Biochemist: The target is a type II toxin-antitoxin system RelE/ParE family toxin from Mucilaginibacter.

Target sequence: MDEFEIFWSDEARKTFVEVIEYLEYKWTIKEINDFISRTDSILIKIRTNPFLFQQHKNDPSIRQAVLHPNVSLLYRVTDDQKIIFLLTFWDNRQDSERLKIE

Starting nanobody: QVQLQESGGGLVQAGGSLRLSCAAAGRTRYLRTMGWFRQAPGKEREFVGTMNLNDGSTYYADSVKGRFIISRDNAKNTVYLQMNSLKPEDTAVYYCAASYLYRKTRDEFLYWGQGTQVTVSS

Computed backbone of the complex, before any changes:
């Protein structure tokens, strides 16, 4: 199989919605739509190229894609099973020690 | 938050037709996809079909292609599932689902309705 299968953790589902709700409160409709479109584009790209984005320094199985100056997607690649597991959407300005990855 | 409410389920004889509705309320302006899944007793929830809310294009599971038609109203807050030539195998709880993304996989649907029962008798 040439494509990886994407699964969403409960944390990723929750944080994706939270980012959109936060952006709706602070940002324009255009900015929210741009974020959604970029997320969709990145999810398409990683299915065939899961190692495209930077490794997380503390766990080489975890990759970090910047979706917006303030928001990144963290995901885990399990190469032998062809699985991508979305871990969280988080604010890049937050202290990295608050980031919780399993 | 988005709330989804299905309606239109019921009992119908094989060969008949039924139209399901799904009304979306709340933060609906960023939705990109709405679609339908179903779950028969003892089986996993399976994909039925989706509609891209920007261009109206649709995609269907092979088991329903040609018999089921997804449409929407002009306000784009309600989608419909027209089910024709119904078979006993179509008996299931039908769920409406919505996503901010264009994909059709179950995990990418973030919002789900409570379901509506469709029973097709022979």
């Amino acid at each position: 199989m040439d494509e990886f299968e994407i699964f969403w953790s409960d944390e990723a589902r929750k944080t994706f919605v939270e980012v959109i709700e936060y952006l709706e409160y602070k940002w324009t409709i255009k900015e929210i739509n741009d974020f959604i479109s970029r997320t969709d584009s990145i999810l398409i790209k990683i299915r065939t190229n899961p190692f495209l984005f930077q490794q997380h320094k503390n766990d080489p199985s975890i990759r970090q894609a910047v979706l917006h100056p303030n928001v990144s997607l963290l995901y885990r690649v399990t190469d032998d099973q062809k699985i991508i597991f979305l871990l969280t959407f988080w604010d890049n300005r937050q202290d990295s020690e608050r980031l919780k990855i399993e | 938050q988005v709330q989804l409410q299905e309606s239109g389920g019921g009992l119908v004889q094989a060969g008949g037709s039924l139209r399901l509705s799904c009304a979306a309320a709340g933060r609906t302006r960023y939705l990109r996809t709405m679609g339908w899944f179903r779950q028969a007793p003892g089986k996993e929830r399976e994909f039925v079909g989706t509609m891209n809310l920007n261009d109206g294009s649709t995609y269907y599971a092979d088991s329903v292609k040609g018999r089921f038609i997804i449409s929407r109203d002009n306000a784009k807050n309600t989608v419909y599932l027209q089910m024709n030539s119904l078979k006993p195998e179509d008996t299931a709880v039908y769920y409406c689902a919505a996503s901010y993304l264009y994909r059709k996989t179950r995990d990418e649907f973030l919002y789900w309705g409570q379901g509506t029962q469709v029973t097709v008798s022979s």

Every structure and binding outcome here comes from prediction, with nothing measured.

Numbering each chain sequentially, what does arginine in place of the binder's Asn54, in CDR2, do?

Structural biologist: The calculation is indifferent, so the starting design remains the incumbent. Neither side chain keeps steady contact with the target.

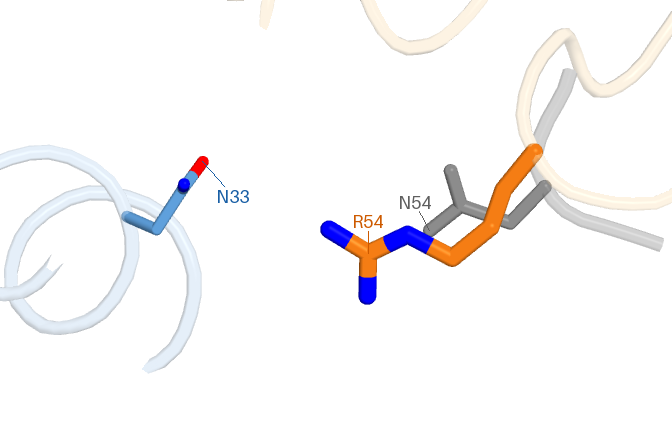
Arginine in place of Asn54 near target Asn33, with the old side chain gray, the new orange and target residues blue. Each close-up shows one of several predicted models, with close polar atoms joined by dashes; the discussion ignores those that don't recur across predictions.

Biochemist: And that swap plus phenylalanine in place of Tyr30 in CDR1 and asparagine in place of Tyr102 in CDR3?

Structural biologist: The modelled interaction is about the same, and the incumbent stays. Phe30 keeps tyrosine's contacts with target Glu24, Ile32, Asn33 and Ile36 and adds Ile29, suggesting the hydroxyl is dispensable. Position 102 only grazes target Asp40 either way.

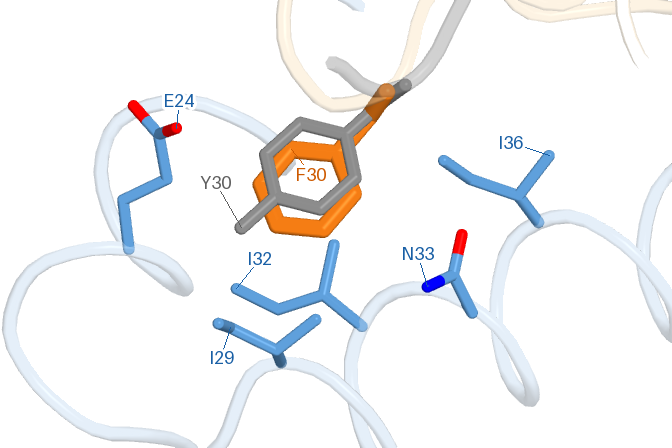
Phenylalanine in place of Tyr30, among target Glu24, Ile29, Ile32, Asn33 and Ile36.

Biochemist: What about arginine in place of Tyr30, with tyrosine in place of Asp107 and aspartate in place of Phe109 in CDR3?

Structural biologist: That is heavily disfavored by the calculation. No reliable pose emerges, so the new contacts are unknown. Removing Tyr30's ring and Asp107's salt bridge to target Arg13 may contribute.

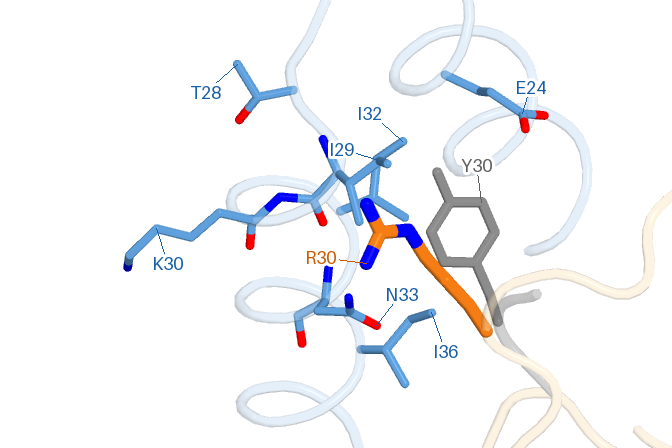
Arginine in place of Tyr30, overlaid on the earlier pose near target Ile29, Ile32 and Ile36.

Biochemist: Tryptophan in place of Leu110, in CDR3?

Structural biologist: The modelled interaction gets weaker. Both side chains meet target Trp8, Arg13 and Phe16, but contacts elsewhere rearrange, and binder Asp107 loses its salt bridge. The larger ring probably fits less comfortably.

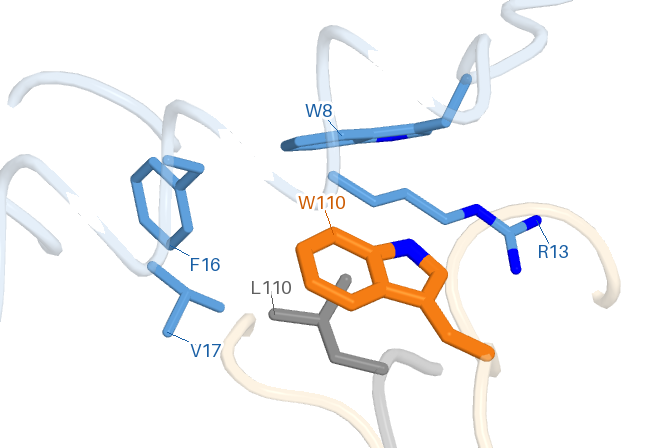
Tryptophan in place of Leu110, beside target Trp8, Arg13, Phe16 and Val17.

Biochemist: Methionine in place of Arg29 in CDR1, with isoleucine in place of both Asp107 and Glu108?

Structural biologist: These swaps are expected to hurt badly. The old residues lie against target Ile29, Phe7 and Trp8, respectively. Greasier replacements might seem suitable, but the variant has no dependable placement to explain the result.

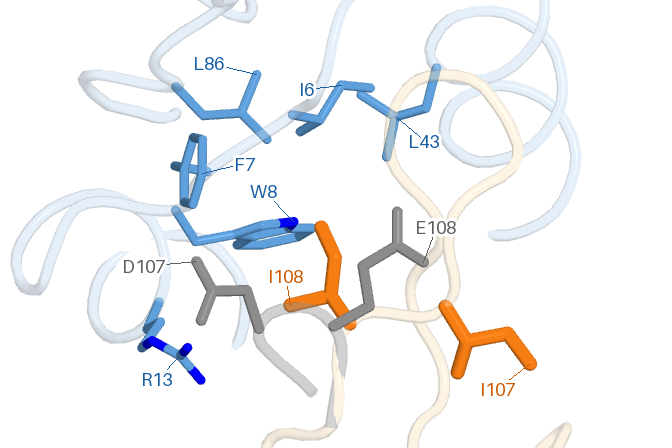
Isoleucine in place of Asp107 and Glu108, overlaid on the earlier pose near target Phe7, Trp8 and Arg13.

Biochemist: Phenylalanine in place of Tyr30, alanine in place of Glu108 and methionine in place of Phe109?

Structural biologist: This round is favored by the calculation and becomes the incumbent. Phe30 again adds target Ile29, Ala108 still meets target Trp8, and Met109 brushes target Arg13. Binder Asp107 loses its salt bridge but gains target Trp8, while binder Leu110 reaches target Val17. Better nonpolar packing may explain the gain, though no swap is isolated.

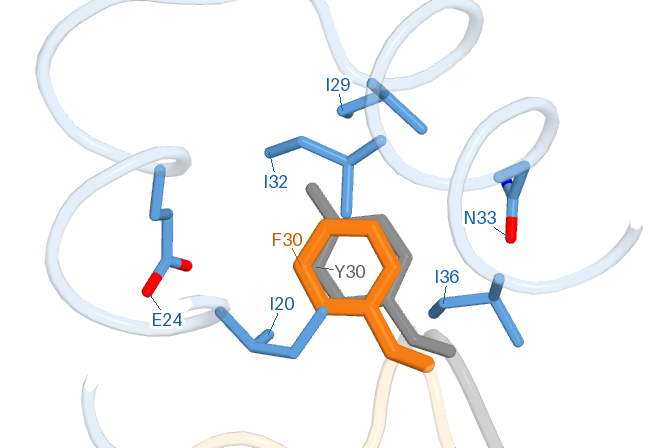
Phenylalanine in place of Tyr30, near target Ile20, Ile29, Ile32 and Ile36.

Biochemist: From there, leucine in place of Tyr100, aspartate in place of Ala108 and serine in place of Met109, all in CDR3?

Structural biologist: They are predicted to destabilize the complex greatly, leaving no trustworthy pose. Tyr100's ring rests on target Phe16 and Ile20, and leucine may cover that hydrophobic patch less well.

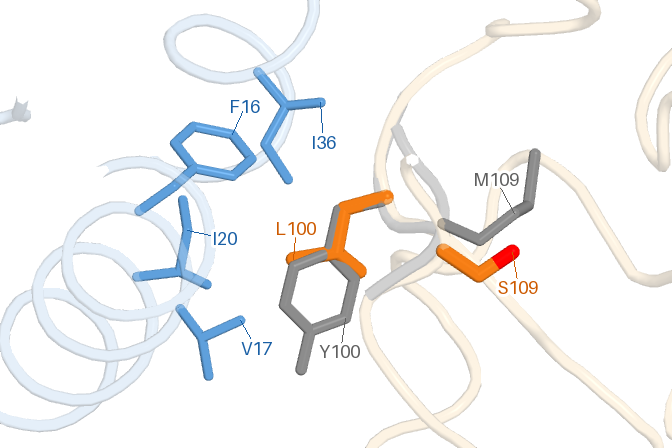
Leucine in place of Tyr100 and serine in place of Met109, near target Phe16, Val17 and Ile20.

Biochemist: Serine in place of Phe30, phenylalanine in place of both Leu101 and Met109, and tryptophan in place of Tyr102?

Structural biologist: The modelled interaction gets much weaker. Ser30 hydrogen-bonds to target Glu24 but abandons target Ile29, Ile32 and Ile36, and position 102 loses its backbone hydrogen bond to target Asp40. Phe101 adds target Ile36 and Leu43, apparently without compensating.

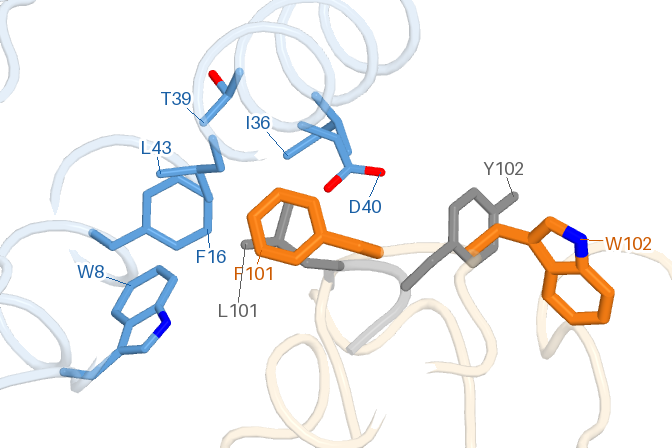
Phenylalanine in place of Leu101 and tryptophan in place of Tyr102, near target Trp8, Phe16 and Asp40.

Biochemist: Methionine in place of Phe30, leucine in place of Arg32, isoleucine in place of Tyr100 and proline in place of Asp107?

Structural biologist: The calculation strongly disfavors them and finds no convincing pose. In the incumbent, CDR1's Arg32 hydrogen-bonds to target Asn33 and Ser37, which leucine's side chain cannot do. Two interface rings also disappear, and proline may distort CDR3.

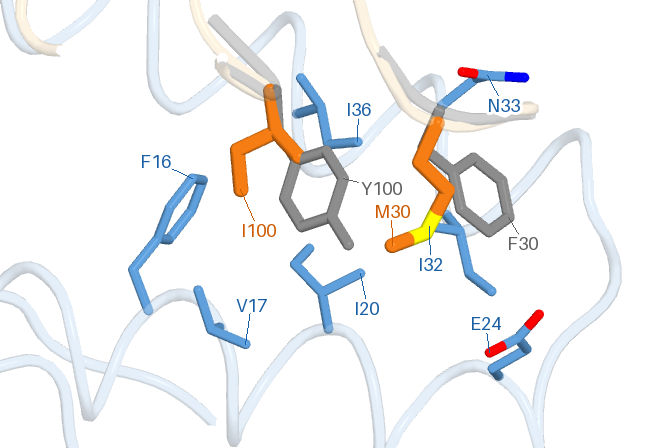
Methionine in place of Phe30 and isoleucine in place of Tyr100, overlaid on the earlier pose near target Phe16, Ile20 and Ile32.

Biochemist: What about serine in place of Asp107?

Structural biologist: It is predicted to stabilize the complex and carries forward. Serine keeps the contacts with target Phe7 and Trp8, including a hydrogen bond to Trp8's backbone, and its own backbone still bonds to target Arg13. Binder Arg103 also gains a salt bridge to target Asp40. A small, neutral hydroxyl is plausibly easier to bury than a carboxylate.

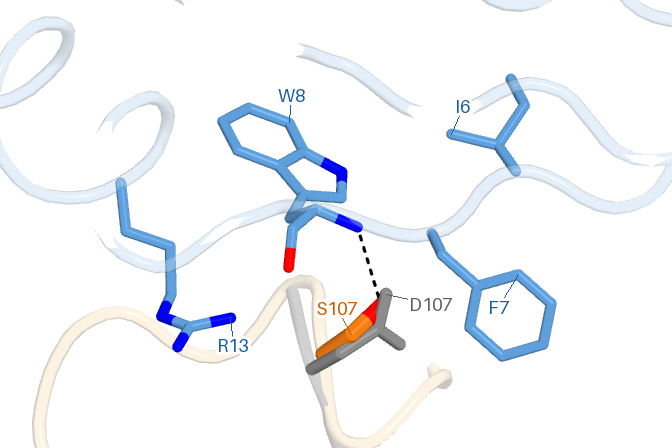
Serine in place of Asp107, beside target Ile6, Phe7, Trp8 and Arg13.

Biochemist: Tyrosine in place of Arg27 in CDR1, leucine in place of Tyr102 and arginine in place of Leu110?

Structural biologist: This round is expected to hurt severely, and its pose is unresolved. Tyrosine cannot reproduce Arg27's salt bridges to target Glu21 and Glu24, while Arg110 would bring positive charge toward target Arg13.

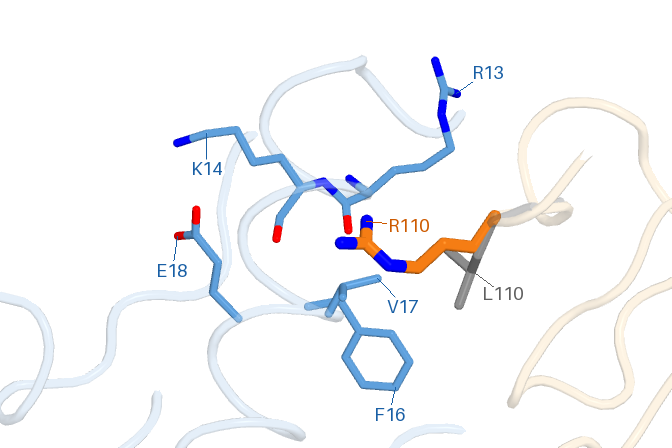
Arginine in place of Leu110, overlaid on the earlier pose near target Arg13, Phe16 and Val17.

Biochemist: Arginine in place of Asn54, histidine in place of Tyr100, asparagine in place of Tyr102 and methionine in place of Arg103?

Structural biologist: The modelled interaction gets stronger, giving a new incumbent. His100 keeps a ring against target Phe16 and Ile20. Target Asp40 loses binder Arg103 but gains a salt bridge from binder Arg32 and a hydrogen bond from Asn102's backbone. Met103 skims target Ile6, Trp8 and Leu43, and Arg54 grazes target Ser37. The exchange of partners may help, but the swaps share the credit.

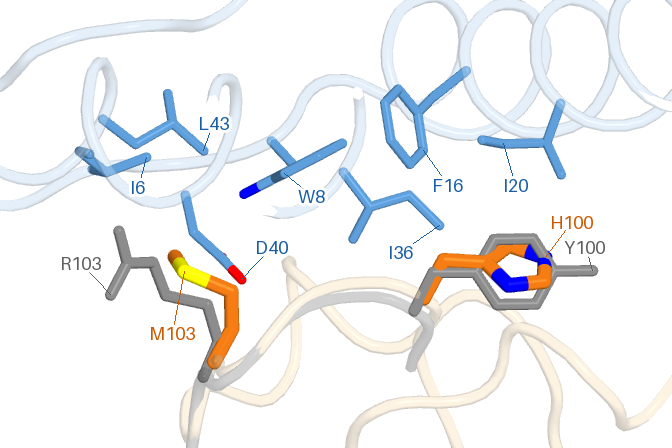
Histidine in place of Tyr100 and methionine in place of Arg103, near target Trp8, Phe16, Ile20 and Asp40.

Biochemist: Tryptophan in place of both Met103 and Thr105, and aspartate in place of Met109?

Structural biologist: These are sharply disfavored by the calculation. Both tryptophans lose their predecessors' light contacts, Asp109 meets target Trp8, and the pose shifts, separating binder Arg29 and Phe30 from target Ile29.

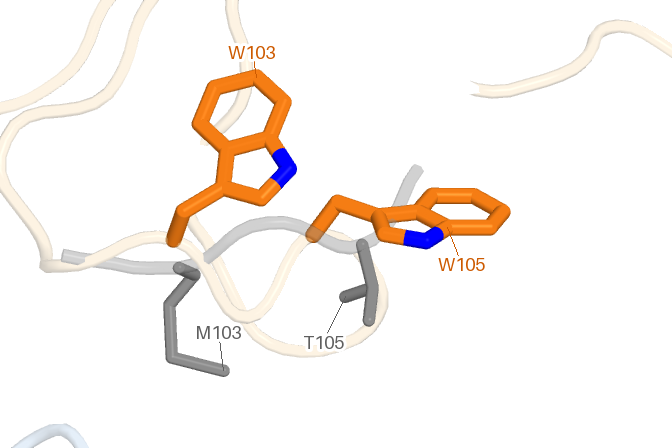
Tryptophan in place of Met103 and Thr105, with the old binder overlaid on the new pose and no target residue close enough to draw.

Biochemist: Asparagine in place of Ser99, tyrosine in place of His100 and arginine in place of Lys104?

Structural biologist: The prediction is essentially unchanged, so the incumbent stands. Positions 99 and 104 make no lasting target contact, and either ring at 100 covers target Phe16 and Ile20.

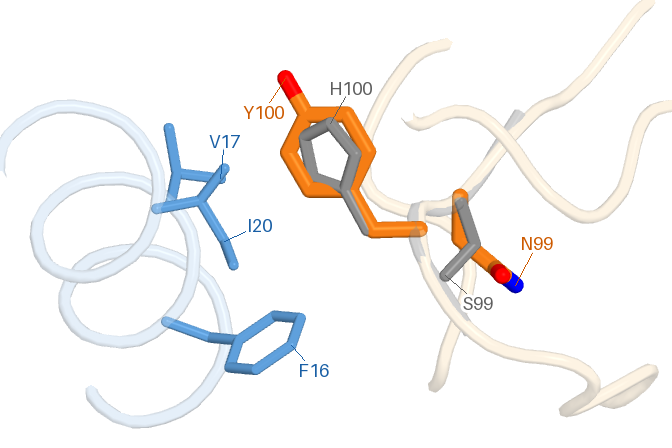
Tyrosine in place of His100 and asparagine in place of Ser99, near target Phe16, Val17 and Ile20.

Biochemist: Serine in place of Arg27, glycine in place of Arg29 and isoleucine in place of Ala108?

Structural biologist: The modelled interaction gets far weaker. The salt bridge to target Glu24 becomes a hydrogen bond, and Gly29 loses target Ile29. Ile108 still meets target Trp8, but binder Ser107 loses its hold there, perhaps through crowding.

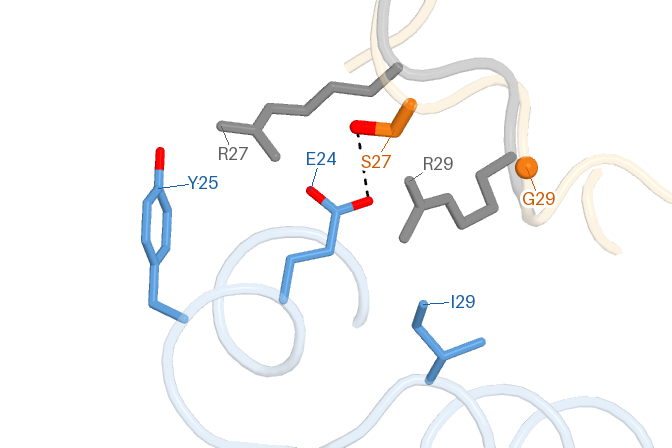
Serine in place of Arg27 and glycine in place of Arg29, near target Glu24, Tyr25 and Ile29.

Biochemist: Serine in place of Asn102, with arginine in place of both Leu110 and Tyr111?

Structural biologist: They are predicted to destabilize the complex markedly. Ser102 adds a hydrogen bond to target Asp40, but Arg110 leaves target Arg13 and Phe16, and Arg111 leaves target Val17. Positive charge seems ill-suited to this partly hydrophobic, partly basic helix face.

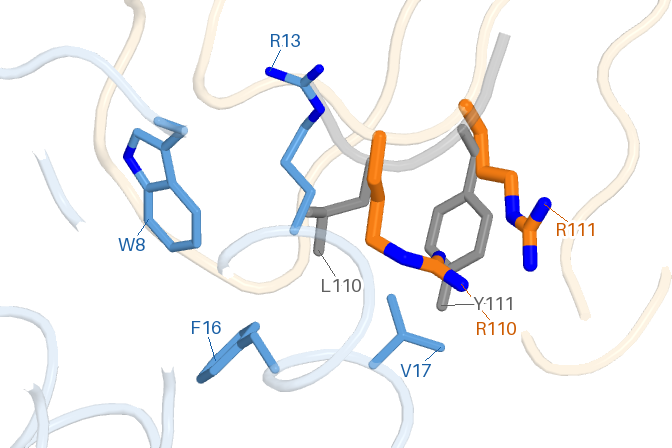
Arginine in place of Leu110 and Tyr111, near target Arg13, Phe16 and Val17.

Biochemist: Asparagine in place of Arg29, histidine in place of both Phe30 and Leu110, and arginine in place of Ser107?

Structural biologist: That is expected to hurt a great deal. Arg107 loses target Trp8 and sits near the like-charged target Arg13, while Asn29 scarcely reaches target Ile29. The histidines keep their neighbors but may be too polar for them.

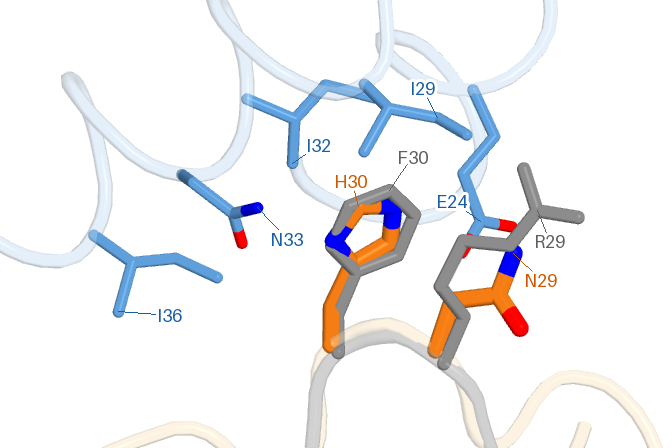
Histidine in place of Phe30 and asparagine in place of Arg29, near target Ile29, Ile32 and Asn33.

Biochemist: Leucine in place of Arg29, tyrosine in place of Arg32 and phenylalanine in place of Ser107?

Structural biologist: The calculation disfavors this round by a wide margin. Leu29 retains target Ile29. Tyr32 keeps target Ile36 but forfeits the polar links to target Asn33, Ser37 and Asp40, and Phe107 loses target Trp8. Those missing hydrogen bonds and charge pairing likely matter.

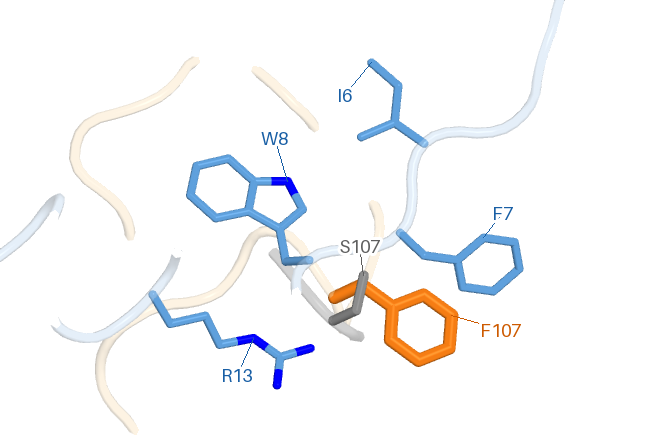
Phenylalanine in place of Ser107, near target Phe7, Trp8 and Arg13.

Biochemist: Which design comes out best?

Structural biologist: The incumbent from round twelve, predicted to bind far better than the start, with a confidently modelled interface. It carries Phe30, Arg54, His100, Asn102, Met103, Ser107, Ala108 and Met109.

Final sequence: QVQLQESGGGLVQAGGSLRLSCAAAGRTRFLRTMGWFRQAPGKEREFVGTMNLRDGSTYYADSVKGRFIISRDNAKNTVYLQMNSLKPEDTAVYYCAASHLNMKTRSAMLYWGQGTQVTVSS

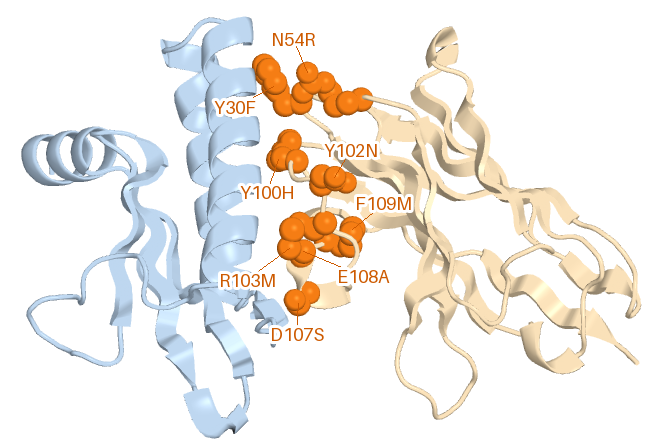
The final complex, with the target pale blue, the binder pale orange and side chains differing from the start as orange spheres.

Biochemist: So what does this target want from a binder?

Structural biologist: In CDR1, the predictions favor phenylalanine or tyrosine at 30 against the target's helical isoleucines, Arg27 paired with target Glu24, and Arg32 linking target Asn33, Ser37 and Asp40.

In CDR3, they favor histidine or tyrosine at 100 over target Phe16 and Ile20, leucines at 101 and 110 around target Phe16, and Tyr111 against target Val17. Beside the target's Phe7 and Trp8 strand, they prefer small residues: serine at 107 and alanine at 108.

They disfavor bulk at 107, tryptophan or arginine at 110, strongly polar residues at 30, and losing Arg27 or Arg32. Only the preferences for serine over aspartate at 107 and leucine over tryptophan at 110 rest on single swaps; the others are inferred from combinations.